Antibody Fv variants against the C-terminal nickel-binding domain of the transcription factor NikR from a Candidatus Lokiarchaeota archaeon

Target sequence: MTAEEVEDAASYEISNNLVPVSKKILGNMIIVAPQENGVLKKLNKIETEFKQQIISKNQMYNPKSISIFLVFEGSIQELQEIVVEINSIKEIKNFRYLIIN

Starting Fv, numbered sequentially along each chain: VH: QVQLVQSGAEVKKPGASVKVSCKASGYTFTSLYAHWVRQAPGQGLEWMGTINLYNGNTNYAQKFQGRVSMTRDTSTSTVYMELSSLRYEDTAVYYCARNRDSSAGISRRKAVSALAYWGQGTLVTVSS VL: QSVLTQPASVSGSPGQSITISCTGTSSDIGLLDYLSWYQQHPGKAPKLMIYEATKRPSGVSSRFSGSKSGNTASLTISGLQAEDEADYYCFSYLIVMPGVFGGGTKLTVL

Computed backbone of the complex, before any changes:
């Protein structure tokens, strides 16, 4: 890391108090959905669109449902986008997320 | 055309609670969120929180955490806001609002941020 | 918490153009795509005038326009008319953040 790169990072975090401390948002997401082809296709489309921001995914199968745990990293705009898309799936049984940074 | 009709004015004593309703009517109502916004006499608009109409998840302004509860009844197309432990400064007009309808791909992602439909407002007066 | 700063009042004469500013913090620069403007006449509910900082809903006069530059959004009213006398609010909301209204701007038409 060059001195300029260190200075830029510090400047970004400190400058005028109005700039975010971090450029990226790190969040945990939990999705509980029925194991239905239509729902799974919608979820797969979302996951493909945001594949660069989804830095880890784990899932667990229950008899009639799937639980998906995502670690998301991206801009606040990208977080808004994925959250809106997931919330637009009426069949989702539960969706919760937490910004951790 | 979508209409949001709110319950009537209320007079409450300090320490009481108030529950305001907001019923939506119209043929197709696809807004994802309902918002509650209040306006004290002579003051500006103050955002109180949201409720997701599909799953019931809420997000409240920090100022109201612990005192506000938002719920919905999907069978009647009605949302509710309950504010407890009322104080004199809670005297205000309380508005419900709903976001723009948009099912068009990416534009949906920003449409949730604009309050296209508003109720007529409900005056809540807190007095002894 | 984010803060949106508006002038307390602006005035203009019929036929003039006026501009109302809404300034966020520097951390809000990317958030102006989620900003909207509302007009409120006394005793009435607010009415959406501009969404996504620059877009006008159907039924809103083309005399109303929105713009953004840096961390400032602006509402411009051209051809000012008496009925434009009202309070104007900017609003920023992403579902992952608390919503924030500006303090409001009273427009007086002289």
């Amino acid at each position: 890391m060059t001195a300029e790169e260190v200075e830029d990072a510090a400047s970004y975090e400190i400058s005028n108090n109005l700039v975010p401390v971090s450029k990226k948002i790190l969040g945990n997401m939990i999705i509980v959905a029925p194991q239905e082809n239509g729902v799974l296709k919608k979820l797969n489309k979302i996951e493909t669109e945001f594949k660069q921001q989804i830095i880890s995914k784990n899932q667990m199968y229950n008899p009639k449902s799937i639980s998906i745990f995502l670690v998301f990293e991206g801009s606040i705009q990208e977080l808004q986008e994925i959250v809106v898309e997931i919330n637009s799936i009426k069949e989702i049984k539960n969706f919760r997320y937490l910004i951790i940074n | 055309q979508v209409q949001l009709v709110q319950s009537g004015a209320e007079v409450k004593k300090p320490g009481a609670s108030v529950k305001v309703s907001c019923k939506a009517s119209g043929y197709t109502f696809t807004s994802l969120y309902a918002h509650w916004v209040r306006q004290a006499p002579g003051q500006g608009l103050e955002w109180m929180g949201t409720i997701n109409l599909y799953n019931g998840n809420t997000n409240y302004a920090q100022k109201f955490q612990g005192r506000v509860s938002m719920t919905r009844d999907t069978s009647t197309s009605t949302v509710y806001m309950e504010l407890s432990s009322l104080r004199y400064e809670d005297t205000a007009v309380y508005y419900c609002a709903r976001n723009r309808d948009s099912s068009a791909g990416i534009s949906r992602r920003k449409a949730v941020s604009a309050l296209a439909y508003w109720g007529q407002g409900t005056l809540v007066t807190v007095s002894s | 918490q984010s803060v949106l700063t508006q002038p307390a009042s602006v005035s203009g004469s019929p036929g003039q153009s006026i501009t109302i500013s809404c300034t966020g913090t520097s951390s809000d620069i990317g958030l102006l795509d989620y900003l909207s403007w509302y007009q409120q006449h006394p005793g009435k509910a607010p009415k959406l005038m501009i969404y996504e900082a620059t877009k006008r809903p159907s039924g809103v006069s083309s005399r109303f326009s929105g713009s953004k530059s840096g961390n400032t959004a602006s509402l411009t009213i051209s051809g000012l008319q008496a009925e434009d006398e009202a309070d104007y609010y900017c609003f920023s909301y992403l579902i992952v953040m608390p919503g924030v209204f500006g303090g409001g701007t009273k427009l007086t038409v002289l």

All structures and all changes in binding described here came from computation, and none was measured.

Variant 1. VH R108H replaced a CDR-H3 arginine that lay against target V84 and S88 and formed a salt bridge with target E85. Compared with the starting Fv, the first parent sequence, it was predicted to destabilize the complex severely. No reliable binding pose emerged. Histidine is shorter than arginine and mostly uncharged at neutral pH, so it probably could neither reach E85 nor complement its charge. The parent sequence was kept.

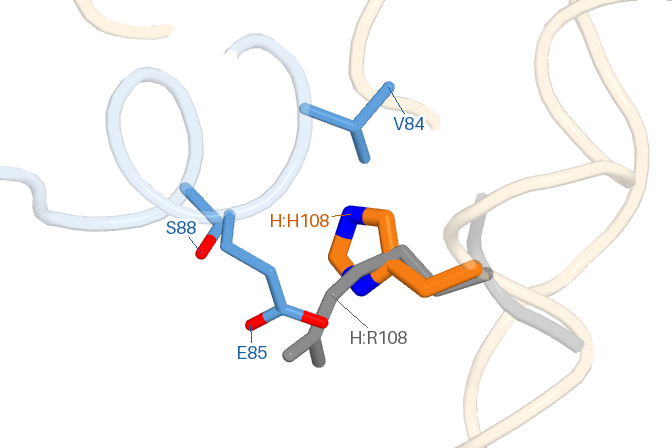
VH R108H beside target V84, E85 and S88, with the old side chain in gray, the new one in orange and target residues in blue. These views use one predicted model apiece and draw its polar contacts as dashes; the text follows the consensus of the predictions, so the two can differ.

Variant 2. VL V96H changed a CDR-L3 valine nestled among target I76, L79, Q80, V83 and Y97. A large destabilization of the complex was predicted, and the replacement was dropped. The Fv could not be placed on the target with confidence. This patch, where a helix meets a strand, is mostly hydrophobic, and a larger, polar ring would likely crowd it while burying nitrogens that need hydrogen-bond partners.

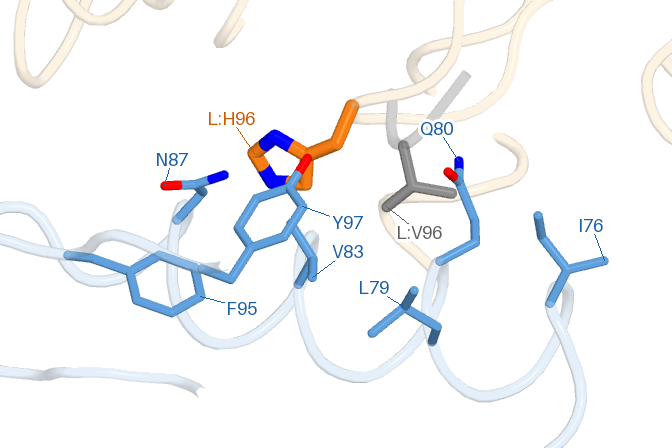
VL V96H, overlaid on the parent pose, with target I76, L79, Q80, V83, N87, F95 and Y97.

Variant 3. VH V112M/VL S26R altered a CDR-H3 valine that touched target V84 and a CDR-L1 serine with no consistent target contact. Together they were predicted to destabilize the complex strongly, so neither was retained. The binding pose was uncertain. A long methionine may not have fitted where a compact valine met the target helix, but an effect of the added arginine could not be excluded.

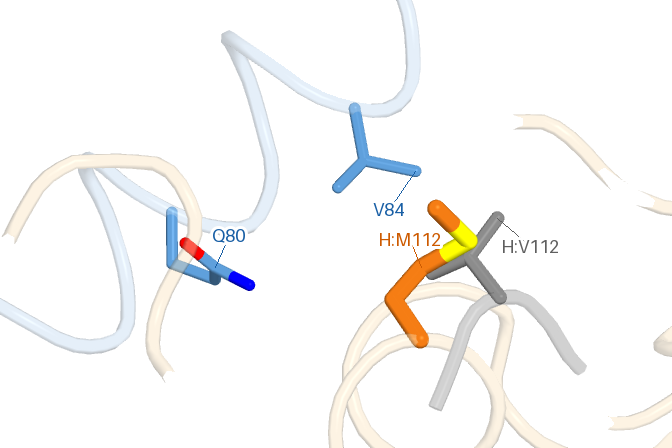
VH V112M with target Q80 and V84.

Variant 4. VH N57G/VL I95L involved both chains. VH N57, in CDR-H2, hydrogen-bonded to the backbone of target F95. VL I95, in CDR-L3, made backbone hydrogen bonds to target Q80 and Y97 and rested against target V83 and V84. The pair was predicted to destabilize the complex greatly, and the parent sequence stood. No dependable pose was found. Glycine removed a side chain able to bond to the target strand, while leucine changed the shape of a closely fitted residue. This variant alone could not separate the two effects.

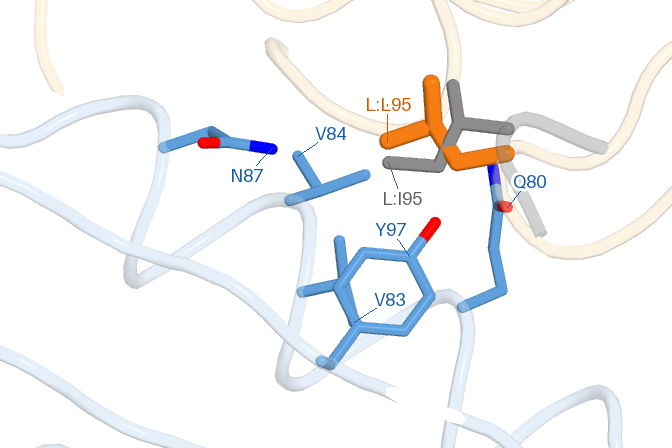
VL I95L, overlaid on the parent pose, with target Q80, V83, V84, N87 and Y97.

Variant 5. VL Y34N exchanged a CDR-L1 tyrosine that leaned on target Q77 and Q80. The prediction was a sharp destabilization of the complex, and the tyrosine stayed. The model gave no trustworthy arrangement of the partners. An aromatic ring offers a broad face to glutamine side chains, and the much smaller asparagine presumably could not cover the same stretch of helix.

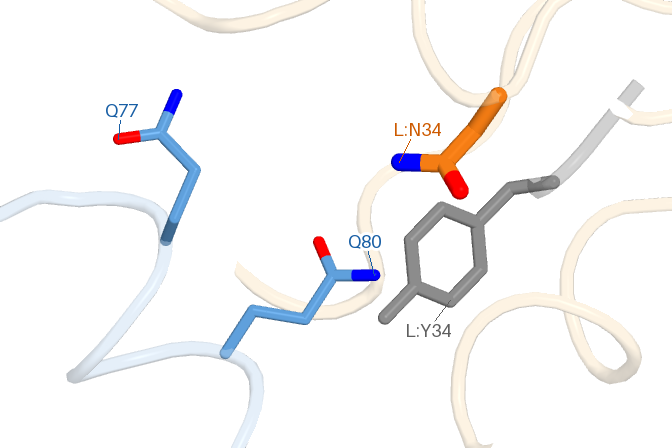
VL Y34N with target Q77 and Q80.

Variant 6. VL S27F put a phenylalanine in place of a CDR-L1 serine that touched target P20. It was predicted to destabilize the complex and was not carried forward. The new ring found no lasting contact, and the backbone hydrogen bond from nearby VL G30 to target Q77 disappeared. The bulky side chain may have shifted the loop while gaining no packing in return.

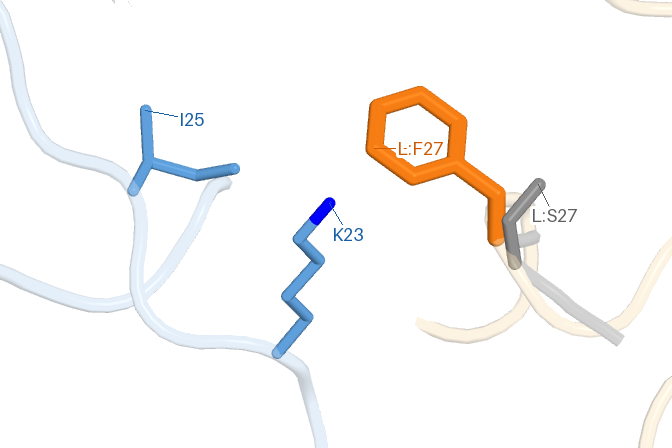
VL S27F with target K23 and I25, the parent Fv being overlaid on the variant's pose.

Variant 7. VL V96I/M97I changed adjacent CDR-L3 residues: the valine surrounded by target I76, L79, Q80, V83 and Y97, and a methionine that contacted target I76. This combination was predicted to destabilize the complex heavily and was set aside. The pose could not be established. Both new side chains were hydrophobic, which pointed to shape as the problem. The site around VL V96 may have had no room for anything larger, consistent with variant 2, or the branched isoleucine may have been a poor substitute for the flexible methionine.

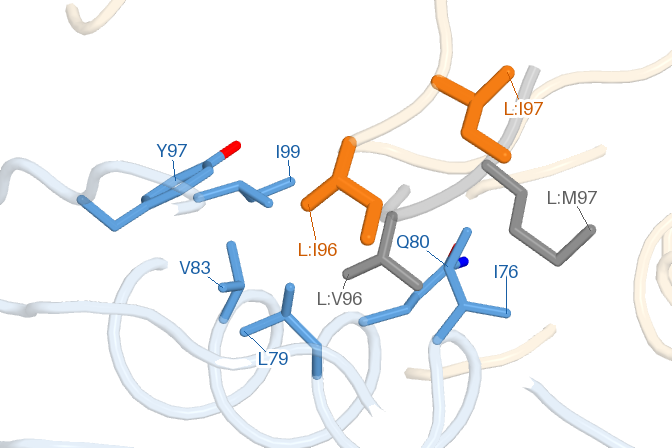
VL V96I/M97I with target I76, L79, Q80, V83, Y97 and I99.

Variant 8. VL I95L was made on its own, at the isoleucine that lay against target V83 and V84 and bonded through its backbone to target Q80 and Y97. Even alone, it was predicted to destabilize the complex severely, and the parent sequence was unchanged. Again there was no credible pose. This replacement was thus enough to account for variant 4, leaving the effect of VH N57G unknown. Leucine has the same volume as isoleucine but branches one carbon farther from the backbone. Branching at the beta carbon may have been needed to fit the helix or to hold the loop in its hydrogen-bonding conformation.

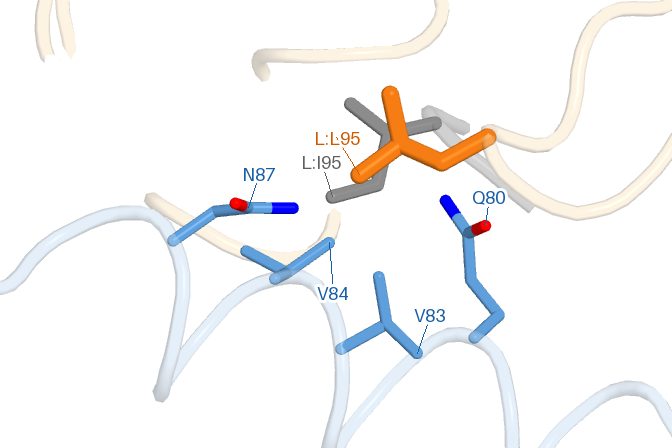
VL I95L with target Q80, V83, V84 and N87.

Variant 9. VH Y54A/VL S26V replaced a CDR-H2 tyrosine that covered target S88 and K90, along with the CDR-L1 serine that had no regular contact. A major destabilization of the complex was predicted, and both were discarded. The position of the Fv was poorly defined. Loss of the ring over the end of the target helix and the following loop seemed the likelier cause, although neither replacement was tested alone.

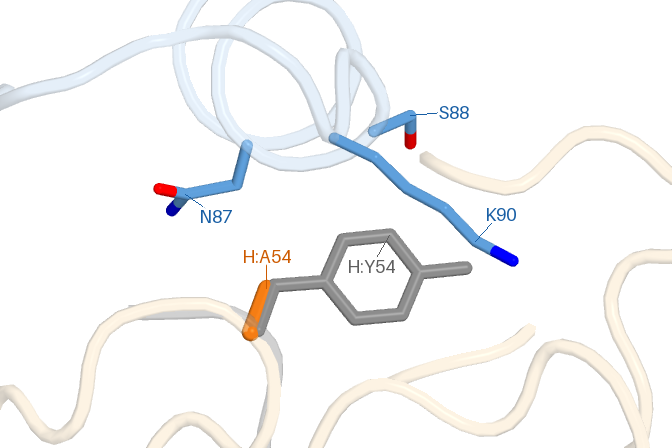
VH Y54A, overlaid on the parent pose, with target N87, S88 and K90.

Variant 10. VH Y33T shortened a CDR-H1 residue that hydrogen-bonded to target N87. The replacement was predicted to stabilize the complex and entered the parent sequence. The threonine made no persistent target contact. Elsewhere, VL I95 gained packing against target Q80, and VL G30 lost its bond to target Q77. These contacts did not clearly explain the gain. VH N52 and N55 had also been bonding to target N87, so the tyrosine may have been dispensable, and removing its bulk may have let the Fv settle differently.

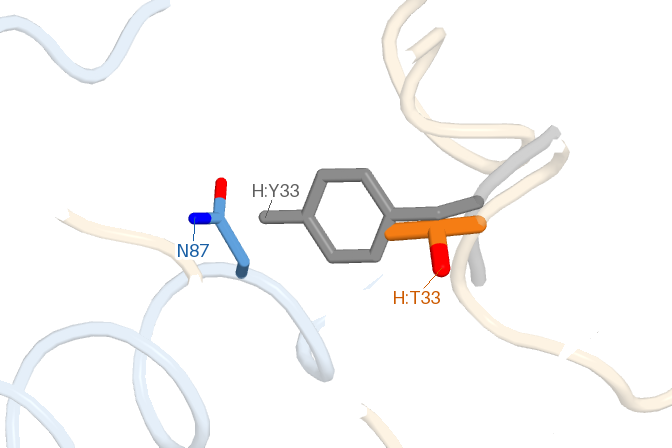
VH Y33T with target N87.

Variant 11. VL I95V removed one carbon from the isoleucine, which in the new parent sequence touched target Q80, V83 and V84 and kept its backbone bond to Q80. Stabilization of the complex was predicted, and the valine was carried forward. It retained that bond and the contact with target V83, and restored the backbone bond to target Y97. VL G30 also regained its bond to target Q77, while VH N52 lost its bond to target N87. Unlike leucine, valine preserves the beta branch, and its smaller size may have let the loop backbone sit more favorably against the target.

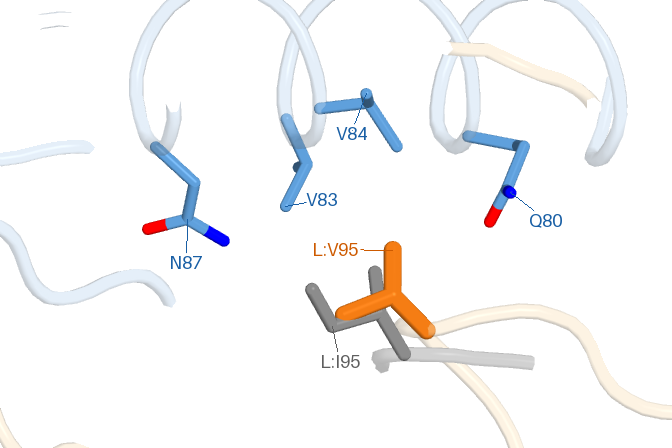
VL I95V with target Q80, V83, V84 and N87.

Variant 12. VL S26D introduced a negative charge at the CDR-L1 serine, which still had no consistent contact. The predicted stability of the complex was essentially unchanged, so the serine was kept. The aspartate did not engage the target either, though VL L31 picked up a contact with target I76. The position probably faced solvent. That tolerance lent some support to the VH replacements as the causes in variants 3 and 9, without showing that arginine or valine was harmless here.

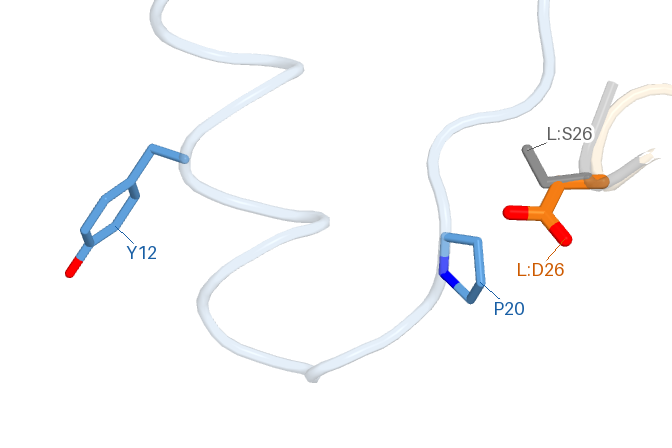
VL S26D with target Y12 and P20.

Variant 13. VL G30V/S92Q changed the CDR-L1 glycine whose backbone bonded to target Q77 and a CDR-L3 serine with no stable target contact. The two together were predicted to stabilize the complex, and both joined the parent sequence. Neither new residue held a contact with the target, the bond to Q77 was gone, and VH V112 lost its contact with target V84. The contacts therefore offered no explanation. An effect on loop conformation was possible, but it could not be assigned to either replacement.

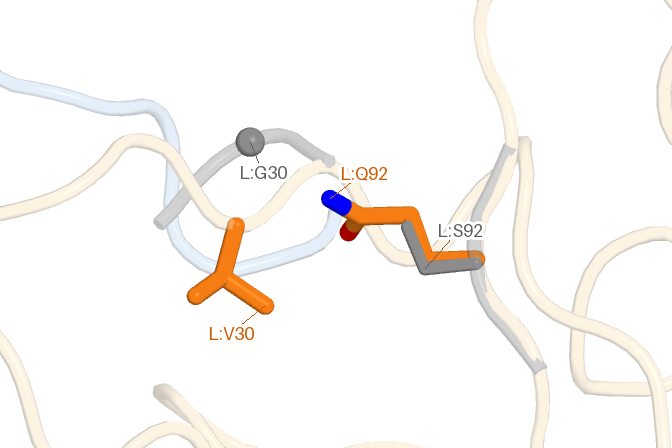
VL G30V/S92Q, with the parent Fv overlaid on the variant's pose and no target residue near enough to be drawn.

Variant 14. VH N52I/G105S replaced a CDR-H2 asparagine, which by then touched target N87 without a hydrogen bond, and a CDR-H3 glycine with no regular contact. This pair was predicted to stabilize the complex and was adopted. The isoleucine stayed against target N87, and the serine made no lasting contact. VH V112 recovered target V84, VL V30 reached target Q77, and VH L32 moved from target S88 to N87, while VL V95 lost target V83. A nonpolar side chain may have suited a position that only supplied packing, and serine may have stiffened CDR-H3. Their separate contributions were not resolved.

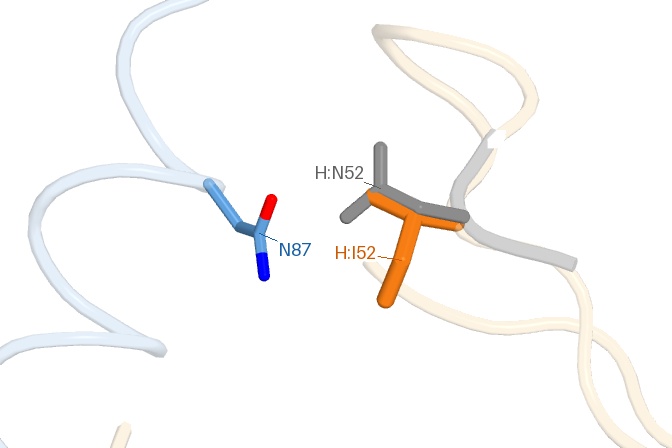
VH N52I with target N87.

Variant 15. VL D33N removed the charge from a CDR-L1 aspartate that had no sustained target contact. It was predicted to leave the stability of the complex about the same and was not retained. The asparagine only grazed target Q77, and VL L31 gained a contact with target I76. Charge at this peripheral position appeared to matter little.

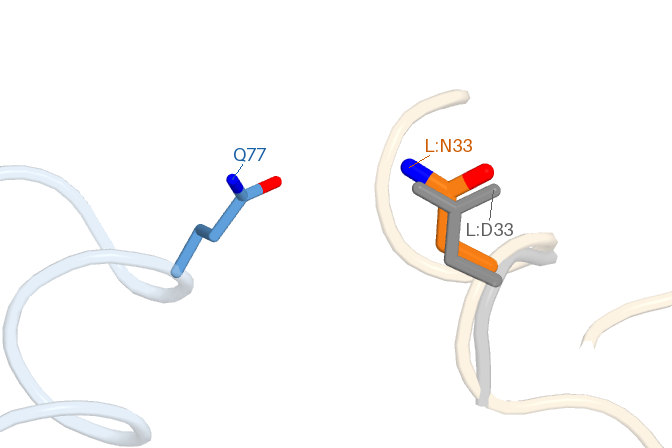
VL D33N with target Q77.

The best design was variant 14, which carried VH Y33T/N52I/G105S and VL G30V/S92Q/I95V. Its interface was modelled with confidence, and these replacements together were predicted to stabilize the complex greatly relative to the starting Fv.

Final sequence: VH: QVQLVQSGAEVKKPGASVKVSCKASGYTFTSLTAHWVRQAPGQGLEWMGTIILYNGNTNYAQKFQGRVSMTRDTSTSTVYMELSSLRYEDTAVYYCARNRDSSASISRRKAVSALAYWGQGTLVTVSS VL: QSVLTQPASVSGSPGQSITISCTGTSSDIVLLDYLSWYQQHPGKAPKLMIYEATKRPSGVSSRFSGSKSGNTASLTISGLQAEDEADYYCFQYLVVMPGVFGGGTKLTVL

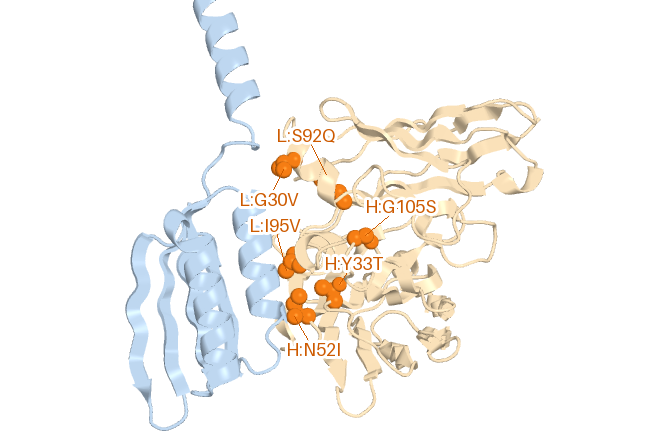
The whole final complex, with the target in pale blue, the Fv in pale orange and the side chains that differ from the start as orange spheres.

The predictions favored a binder that followed the target helix from I76 to S88 and reached the neighboring strand at F95 to Y97. On the hydrophobic side, they favored compact, beta-branched residues in CDR-L3: VL V96 among target I76, L79, Q80, V83 and Y97, and VL V95 against target V84, with its backbone bonded to target Q80. On the acidic side, they favored long, positive side chains. VH R108 paired with target E85, and VH R109, which was never varied, paired with target E49 and E85.

Aromatic cover was favored at VL Y34, over target Q80, and probably at VH Y54, over target S88 and K90. Around target N87, the best design combined nonpolar packing from VH L32 and I52 with a hydrogen bond from VH N55, and did without the tyrosine at VH 33. VH N57 bonded to target F95 and R96, and VH V112 and VL M97 touched target V84 and I76 respectively, but none of the three was changed in isolation.

The predictions argued against leucine at VL 95, a bulky polar ring at VL 96, a short neutral residue at VH 108, a small side chain at VL 34 and a large hydrophobe at VL 27. Changes of charge at VL 26 and 33 brought no clear benefit. Overall, they favored preserving the salt bridges and the close fit of CDR-L3 over simply adding bulk or contacts.